# Editing a nanobody against a RelE/StbE family toxin

The target was a bacterial RelE/StbE family addiction module toxin.

Target sequence: MLQIHFSKQFKKDYKKILKNKKVLKRLQEVISILAQNKELDKNCYPHFLKGKYQKYQECHVLPDLLLIYRIDNNKLILYLIRISSHSEIFE

Starting nanobody, numbered sequentially rather than by an antibody scheme: QVQLVESGGGLVQAGGSLRLSCAASGYTFNIYGMGWFRQAPGKEREGVAAMNLILDTTLYADSVKGRFTISRDKGKNTVYLQMDSLKPEDTATYYCAAALGLSDNFRFSHWGQGTQVTVSS

The two are predicted to dock like this:
Amino acid sequence: MLQIHFSKQFKKDYKKILKNKKVLKRLQEVISILAQNKELDKNCYPHFLKGKYQKYQECHVLPDLLLIYRIDNNKLILYLIRISSHSEIFE
Amino acid sequence: QVQLVESGGGLVQAGGSLRLSCAASGYTFNIYGMGWFRQAPGKEREGVAAMNLILDTTLYADSVKGRFTISRDKGKNTVYLQMDSLKPEDTATYYCAAALGLSDNFRFSHWGQGTQVTVSS
């Protein structure tokens, strides 16, 4: 069971989605799987980012909504970095 | 499973203060909200205070604003209710509750057994 760390950017992103119950339900399901150090469903398309961000992973919470996270298996911490649309993250 | 244990209740004179504690144990990784409810004999249970454990934002019933403060231990699922300027109308059994959803409207699904607060005039 991983301890969850919520980054400042994740908290800002989370405030934007607080009113959307369907998004929050899906986000909660994804976080629960990751916190248990379990594999996400293939339809989340989990993968590592490239280059200088290679320790970070991303997955689809919804087709157009990405979660950026990092797992530190030594400290047993799940870092939640950001939740935002593809265009907002990669512009 | 989640277990909630309240403590800190008791008898106090009007104008006095009490501090309630609630410790969550068991499978607590998905607790995103905690709150306090109260129920006096013959009355409906009512919400008193709640906290979003991600944002540390708080909600209060109008009847307790300015007198009660919800807070928590950093990095733990323990919350407190500081109750100041207590009135006889605050006499009730106080329950801790936990919400497993990320929503701001807190759907509380897990409850403690309650702690009695009695405020004498």

All structures and binding effects described here were computed, not measured, and could be mistaken.

## Variant 1: N105E

Asn105, in the binder's CDR3 loop, had no consistent contact with the target. Changing it to glutamate was computed to be favorable, and the variant became the running best. Glu105 formed a salt bridge with target Lys21, suggesting that a longer, negatively charged side chain could reach a partner that asparagine could not.

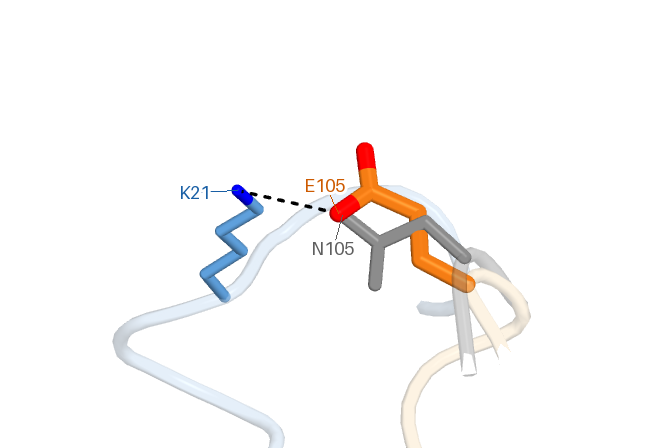
N105E beside target Lys21, with the old side chain in gray, the new one in orange and the target residue in blue. These views use one predicted model apiece and draw its polar contacts as dashes; some don't hold up in repeat predictions, and the text doesn't count them.

## Variant 2: I54V and G101Y

The binder's Ile54, in CDR2, rested against target Phe6 and Tyr14, while Gly101, in CDR3, only grazed target Gln28. The pair of edits ranked higher, and both were carried forward.

Val54 kept the same aromatic partners, and Tyr101 still only grazed Gln28. Elsewhere, binder Phe29 gained contact with target Gln36, and binder Asp56 formed a salt bridge with target Lys11. The Glu105 salt bridge disappeared, as did a backbone hydrogen bond from binder Leu102 to target Tyr14. The loops may have settled differently, but neither edit could be credited alone.

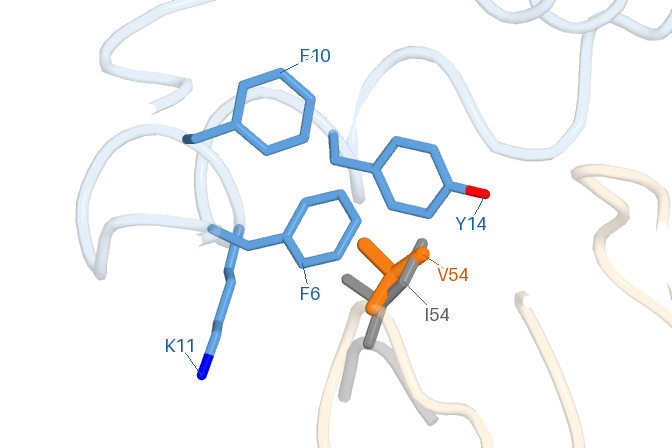
I54V with target Phe6, Phe10, Lys11 and Tyr14.

## Variant 3: D104T

Asp104 in CDR3 lay against target Leu18. With threonine in its place, the design ranked worse than the running best, so aspartate stayed. Thr104 still touched Leu18, and the contacts did not explain the decline.

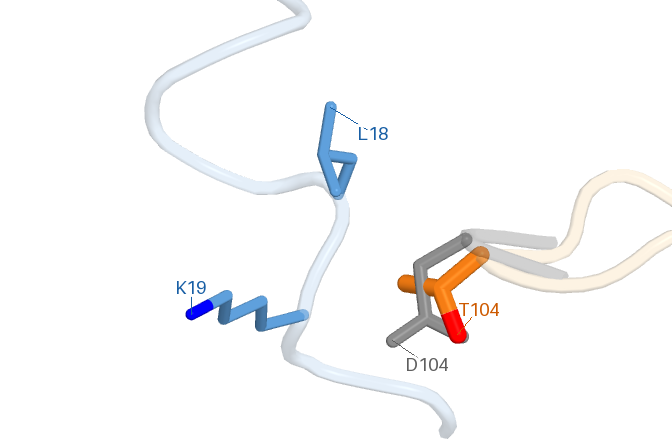
D104T near target Leu18 and Lys19.

## Variant 4: L102S

Leu102 in CDR3 nestled among target Tyr14, Leu24, Leu27 and Gln28, and its backbone hydrogen-bonded to Gln28. Serine here was predicted to diminish binding sharply and was not kept. The variant could not be placed reliably on the target. A small, polar side chain probably left this largely hydrophobic pocket unfilled.

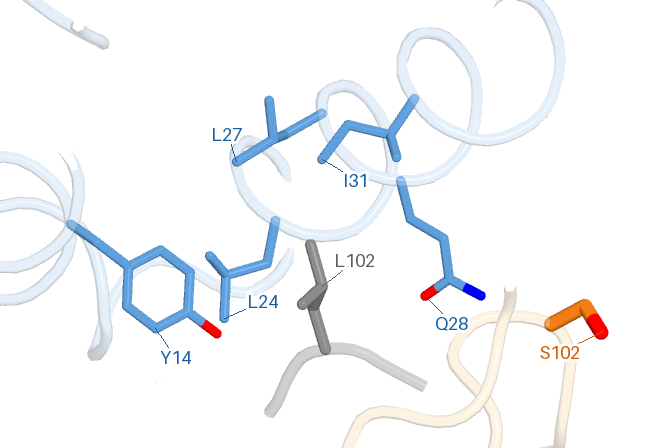
L102S laid onto the earlier design's pose, among target Tyr14, Leu24, Leu27, Gln28 and Ile31.

## Variant 5: L100F

The binder's Leu100, also in CDR3, met target Gln28 through a backbone hydrogen bond. The phenylalanine variant ranked far lower and was dropped. That hydrogen bond survived, leaving no explanation in the contacts. One possibility is that the bulky ring fitted poorly within the nanobody's own loops.

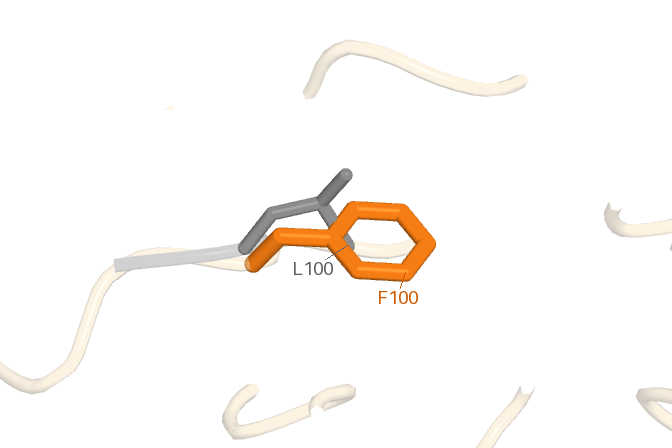
L100F, with no target residue close enough to be drawn.

## Variant 6: D56E and L102D

Asp56 in CDR2 held the salt bridge to target Lys11, and binder Leu102 occupied the pocket lined by target Tyr14, Leu24, Leu27 and Gln28. Together, the edits were computed to be highly unfavorable, and neither was retained.

No dependable binding arrangement emerged. Burying a charge among hydrophobic groups is costly, which made Asp102 the likelier culprit. Glu56 preserved the charge on a longer side chain, but its own effect could not be separated.

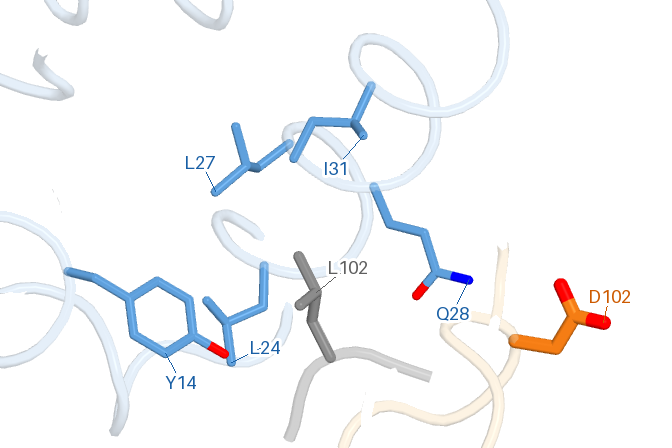
L102D superimposed on the earlier design's pose, with target Tyr14, Leu24, Leu27, Gln28 and Ile31.

## Variant 7: L55V

Leu55 in CDR2 lay along a target helix, touching Lys11, Tyr14 and Lys15. Shortening it to valine was predicted to be very harmful, and the running best stood.

Val55 reached Tyr14 and Lys15 but no longer Lys11. In CDR3, Ser103 gained contact with target Lys21, while Asp104 lost target Leu18. Lysine's long carbon chain offers a nonpolar surface, and valine was probably too short to cover this patch as leucine had.

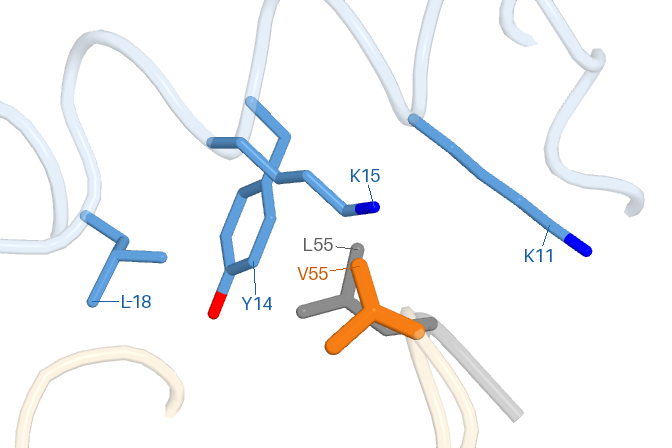
L55V beside target Lys11, Tyr14, Lys15 and Leu18.

## Variant 8: Y32L and Y101N

In the running best, Tyr32 of CDR1 leaned on target Phe6 and Gln28, while Tyr101 of CDR3 brushed Gln28. Replacing them with leucine and asparagine gave a variant that ranked far worse and was set aside. Its position on the target was uncertain. Both edits removed an aromatic ring, and this variant alone could not show which loss mattered.

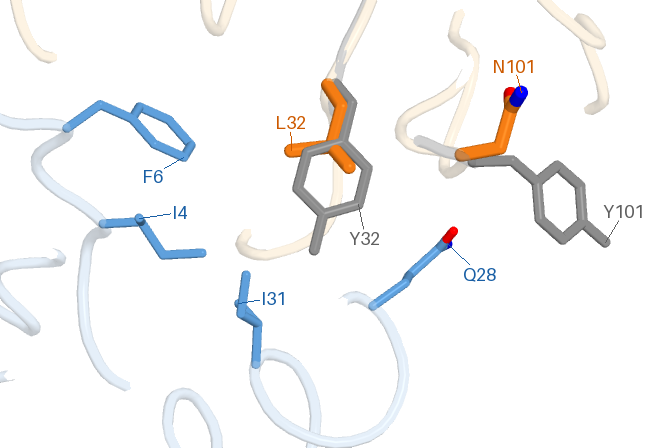
Y32L and Y101N with target Ile4, Phe6, Gln28 and Ile31.

## Variant 9: Y32I

This edit changed only binder Tyr32, the neighbor of target Phe6 and Gln28. Isoleucine was predicted to diminish binding greatly, so tyrosine remained. No convincing complex was obtained. Hydrophobicity alone seemed insufficient here, perhaps because a branched aliphatic chain lacks the reach and flat face of a ring.

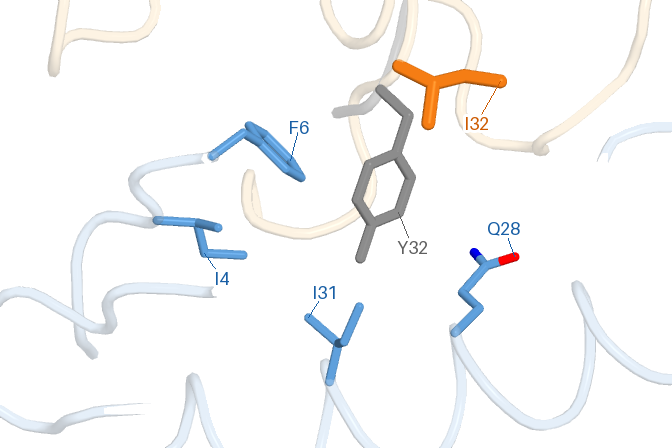
Y32I near target Ile4, Phe6, Gln28 and Ile31.

## Variant 10: Y32Q

Glutamine next replaced binder Tyr32, putting a flexible amide where the ring had met target Phe6 and Gln28. The edit was computed to be strongly unfavorable and was discarded. Again the nanobody had no clear placement. Since neither a polar nor an aliphatic substitute served, the size and shape of tyrosine probably mattered.

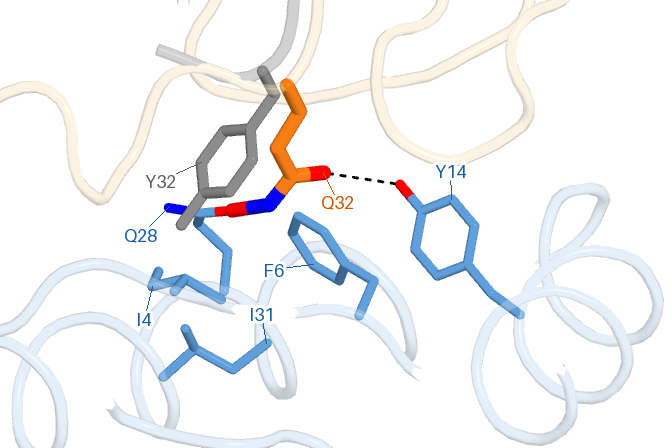
Y32Q with target Ile4, Phe6, Tyr14, Gln28 and Ile31.

## Variant 11: Y32L and Y101G

Binder Tyr32, against target Phe6 and Gln28, became leucine, while binder Tyr101, at the edge of Gln28, returned to its original glycine. The variant ranked far lower, and the running best was unchanged.

Its contacts could not be assigned with confidence. Glycine at 101 had been compatible with a defined complex in the starting design, so suspicion fell mainly on the loss of Tyr32, in line with the single edits there.

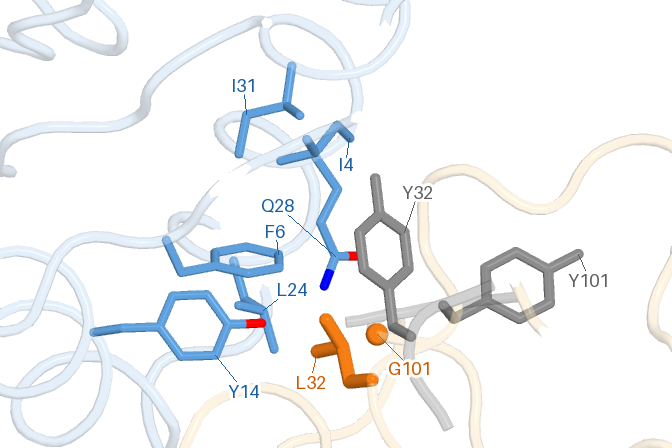
Y32L and Y101G among target Ile4, Phe6, Tyr14, Leu24, Gln28 and Ile31.

## Variant 12: L55F

Phenylalanine replaced binder Leu55 where it met target Lys11, Tyr14 and Lys15. This was predicted to be very harmful and was not adopted. The modelled complex was too uncertain to read. Taken with the valine result, this suggested a need for leucine's particular shape, with valine too short and the rigid ring too bulky.

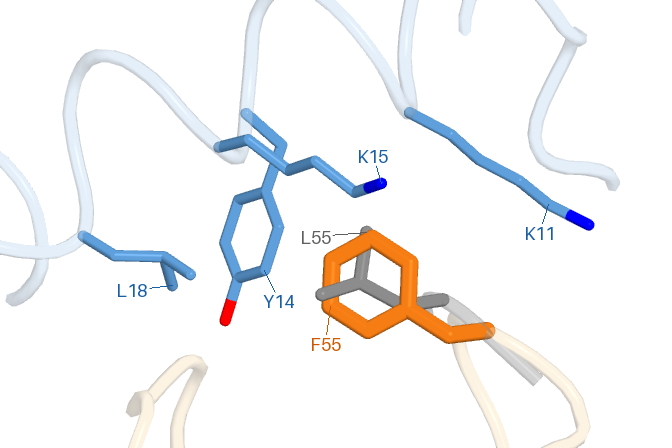
L55F beside target Lys11, Tyr14, Lys15 and Leu18.

## Variant 13: S103A

Ser103 in CDR3 made only glancing contact with target Tyr14, Leu18 and Leu24. Alanine was predicted to boost binding, and this variant became the running best.

Ala103 sat against target Lys21 and Leu24. Binder Phe29 also gained contact with target Ile4, while binder Asp104 lost target Leu18. Removing the hydroxyl plausibly let a small nonpolar side chain settle against Leu24 and the carbon chain of Lys21, without the cost of stripping water from a polar group.

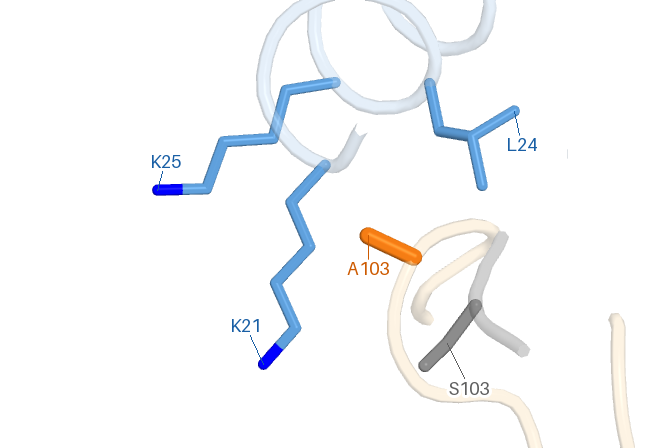
S103A with target Lys21, Leu24 and Lys25.

## Variant 14: L102F

Binder Leu102, still surrounded by target Tyr14, Leu24, Leu27 and Gln28, was enlarged to phenylalanine. The variant ranked far worse than the new running best and was dropped. No trustworthy placement was found. Because phenylalanine is also hydrophobic, the pocket appeared to select for size and shape as well as nonpolar character.

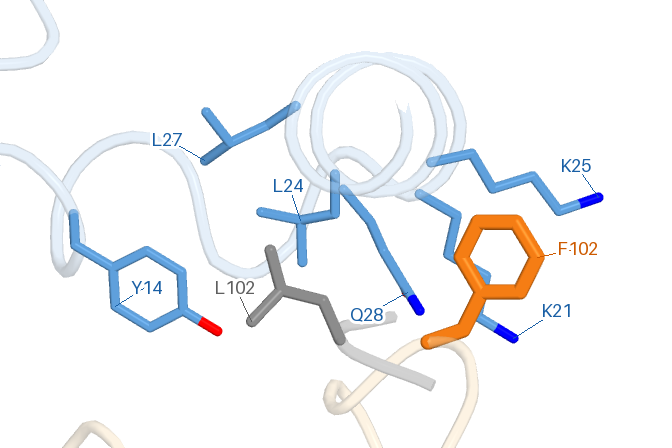
L102F laid onto the earlier design's pose, with target Tyr14, Lys21, Leu24, Lys25, Leu27 and Gln28.

## Variant 15: L102S and A103V

These edits changed adjacent CDR3 residues: Leu102, in its pocket beside target Tyr14 and Leu27, and Ala103, against target Lys21 and Leu24. The combination was computed to be highly unfavorable, and neither edit was kept.

The binding geometry was unresolved. Extra bulk at 103 evidently did not make up for the missing leucine. Since L102S had been predicted to be very harmful by itself, little could be concluded about valine.

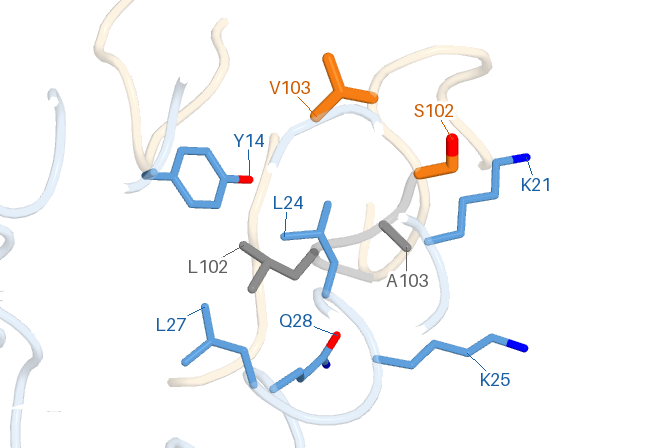
L102S and A103V on the earlier design's pose, near target Tyr14, Lys21, Leu24, Lys25, Leu27 and Gln28.

## Variant 16: L102S

Serine again replaced binder Leu102 among target Tyr14, Leu24, Leu27 and Gln28, this time with Ala103 next door. The variant ranked far lower, so leucine stayed. As before, no reliable complex emerged, suggesting that the benefit of alanine had not lessened the need to fill the pocket.

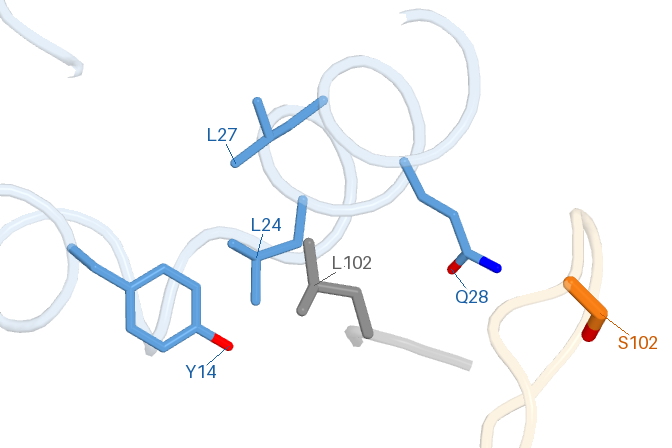
L102S overlaid on the earlier design's pose, with target Tyr14, Leu24, Leu27 and Gln28.

## Variant 17: L55V

Binder Leu55, which touched target Lys11, Tyr14 and Lys15, was changed to valine in the design carrying Ala103. The edit was predicted to diminish binding severely and was not retained. Unlike the earlier valine variant, this one could not be positioned with confidence. Both results were consistent with a need for leucine's longer reach along the helix.

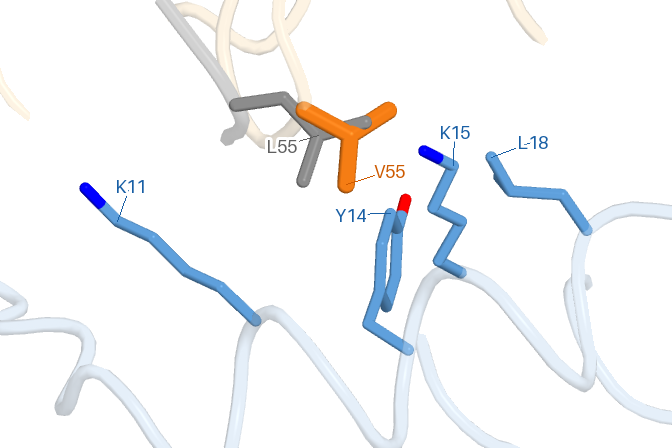
L55V with target Lys11, Tyr14, Lys15 and Leu18.

## Variant 18: D56N

Binder Asp56, the salt-bridge partner of target Lys11, became asparagine, which has nearly the same shape but no charge. This was computed to be strongly unfavorable, and aspartate was kept. Asn56 made no lasting target contact, and binder Phe29 lost its contact with target Ile4. With size barely altered, the missing negative charge was the most likely cause.

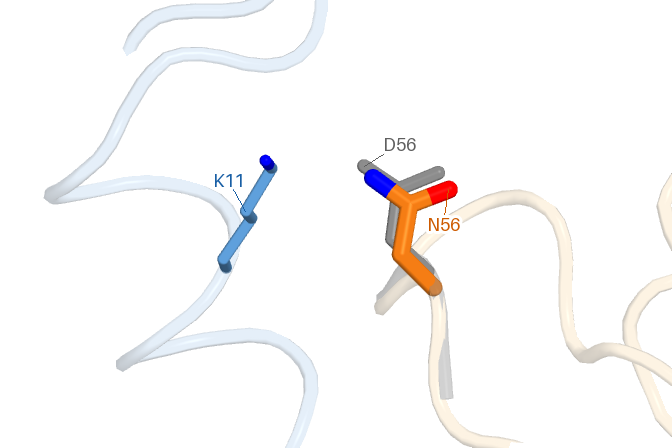
D56N beside target Lys11.

## The final design

The best design overall was variant 13, carrying I54V, G101Y, S103A and N105E. It ranked far better than the starting nanobody, and its interface was predicted with moderate confidence.

Final sequence: QVQLVESGGGLVQAGGSLRLSCAASGYTFNIYGMGWFRQAPGKEREGVAAMNLVLDTTLYADSVKGRFTISRDKGKNTVYLQMDSLKPEDTATYYCAAALYLADEFRFSHWGQGTQVTVSS

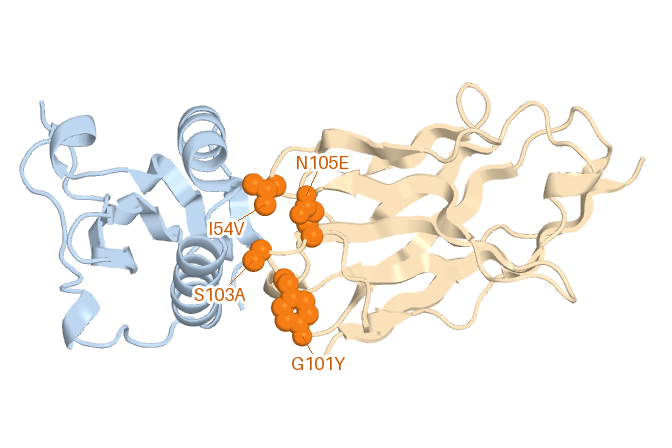
The whole final complex, with the target in pale blue, the binder in pale orange and the side chains that differ from the start as orange spheres.

## What this target wants from a binder

The predictions favored closely fitted nonpolar side chains on a mostly helical target surface. In CDR3, this meant leucine at 102 among target Tyr14, Leu24, Leu27 and Gln28, and alanine rather than serine at 103, against target Lys21 and Leu24. The backbones of binder Leu100 and Leu102 added hydrogen bonds to target Gln28.

In CDR2, the predictions favored leucine at 55 along target Lys11, Tyr14 and Lys15, and negatively charged aspartate at 56 to pair with Lys11. Either isoleucine or valine at 54 contacted target Phe6 and Tyr14. In CDR1, tyrosine was preferred at 32, beside target Gln28. Binder Phe29 covered target Met1, Ile4, Ser32, Ala35 and Gln36, and binder Tyr27 touched Met1, though neither position was varied. Glutamate at binder position 105 was predicted to be helpful when introduced, but its salt bridge did not persist, and the benefit of Val54 and Tyr101 was seen only as a pair.

The predictions argued against shrinking or enlarging the binder's leucines at 55 and 102, putting a polar group at 102, exchanging Tyr32 for an aliphatic or amide side chain, and neutralizing Asp56. They also disfavored phenylalanine at 100 and, less strongly, threonine at 104, even though those edits left the target contacts intact.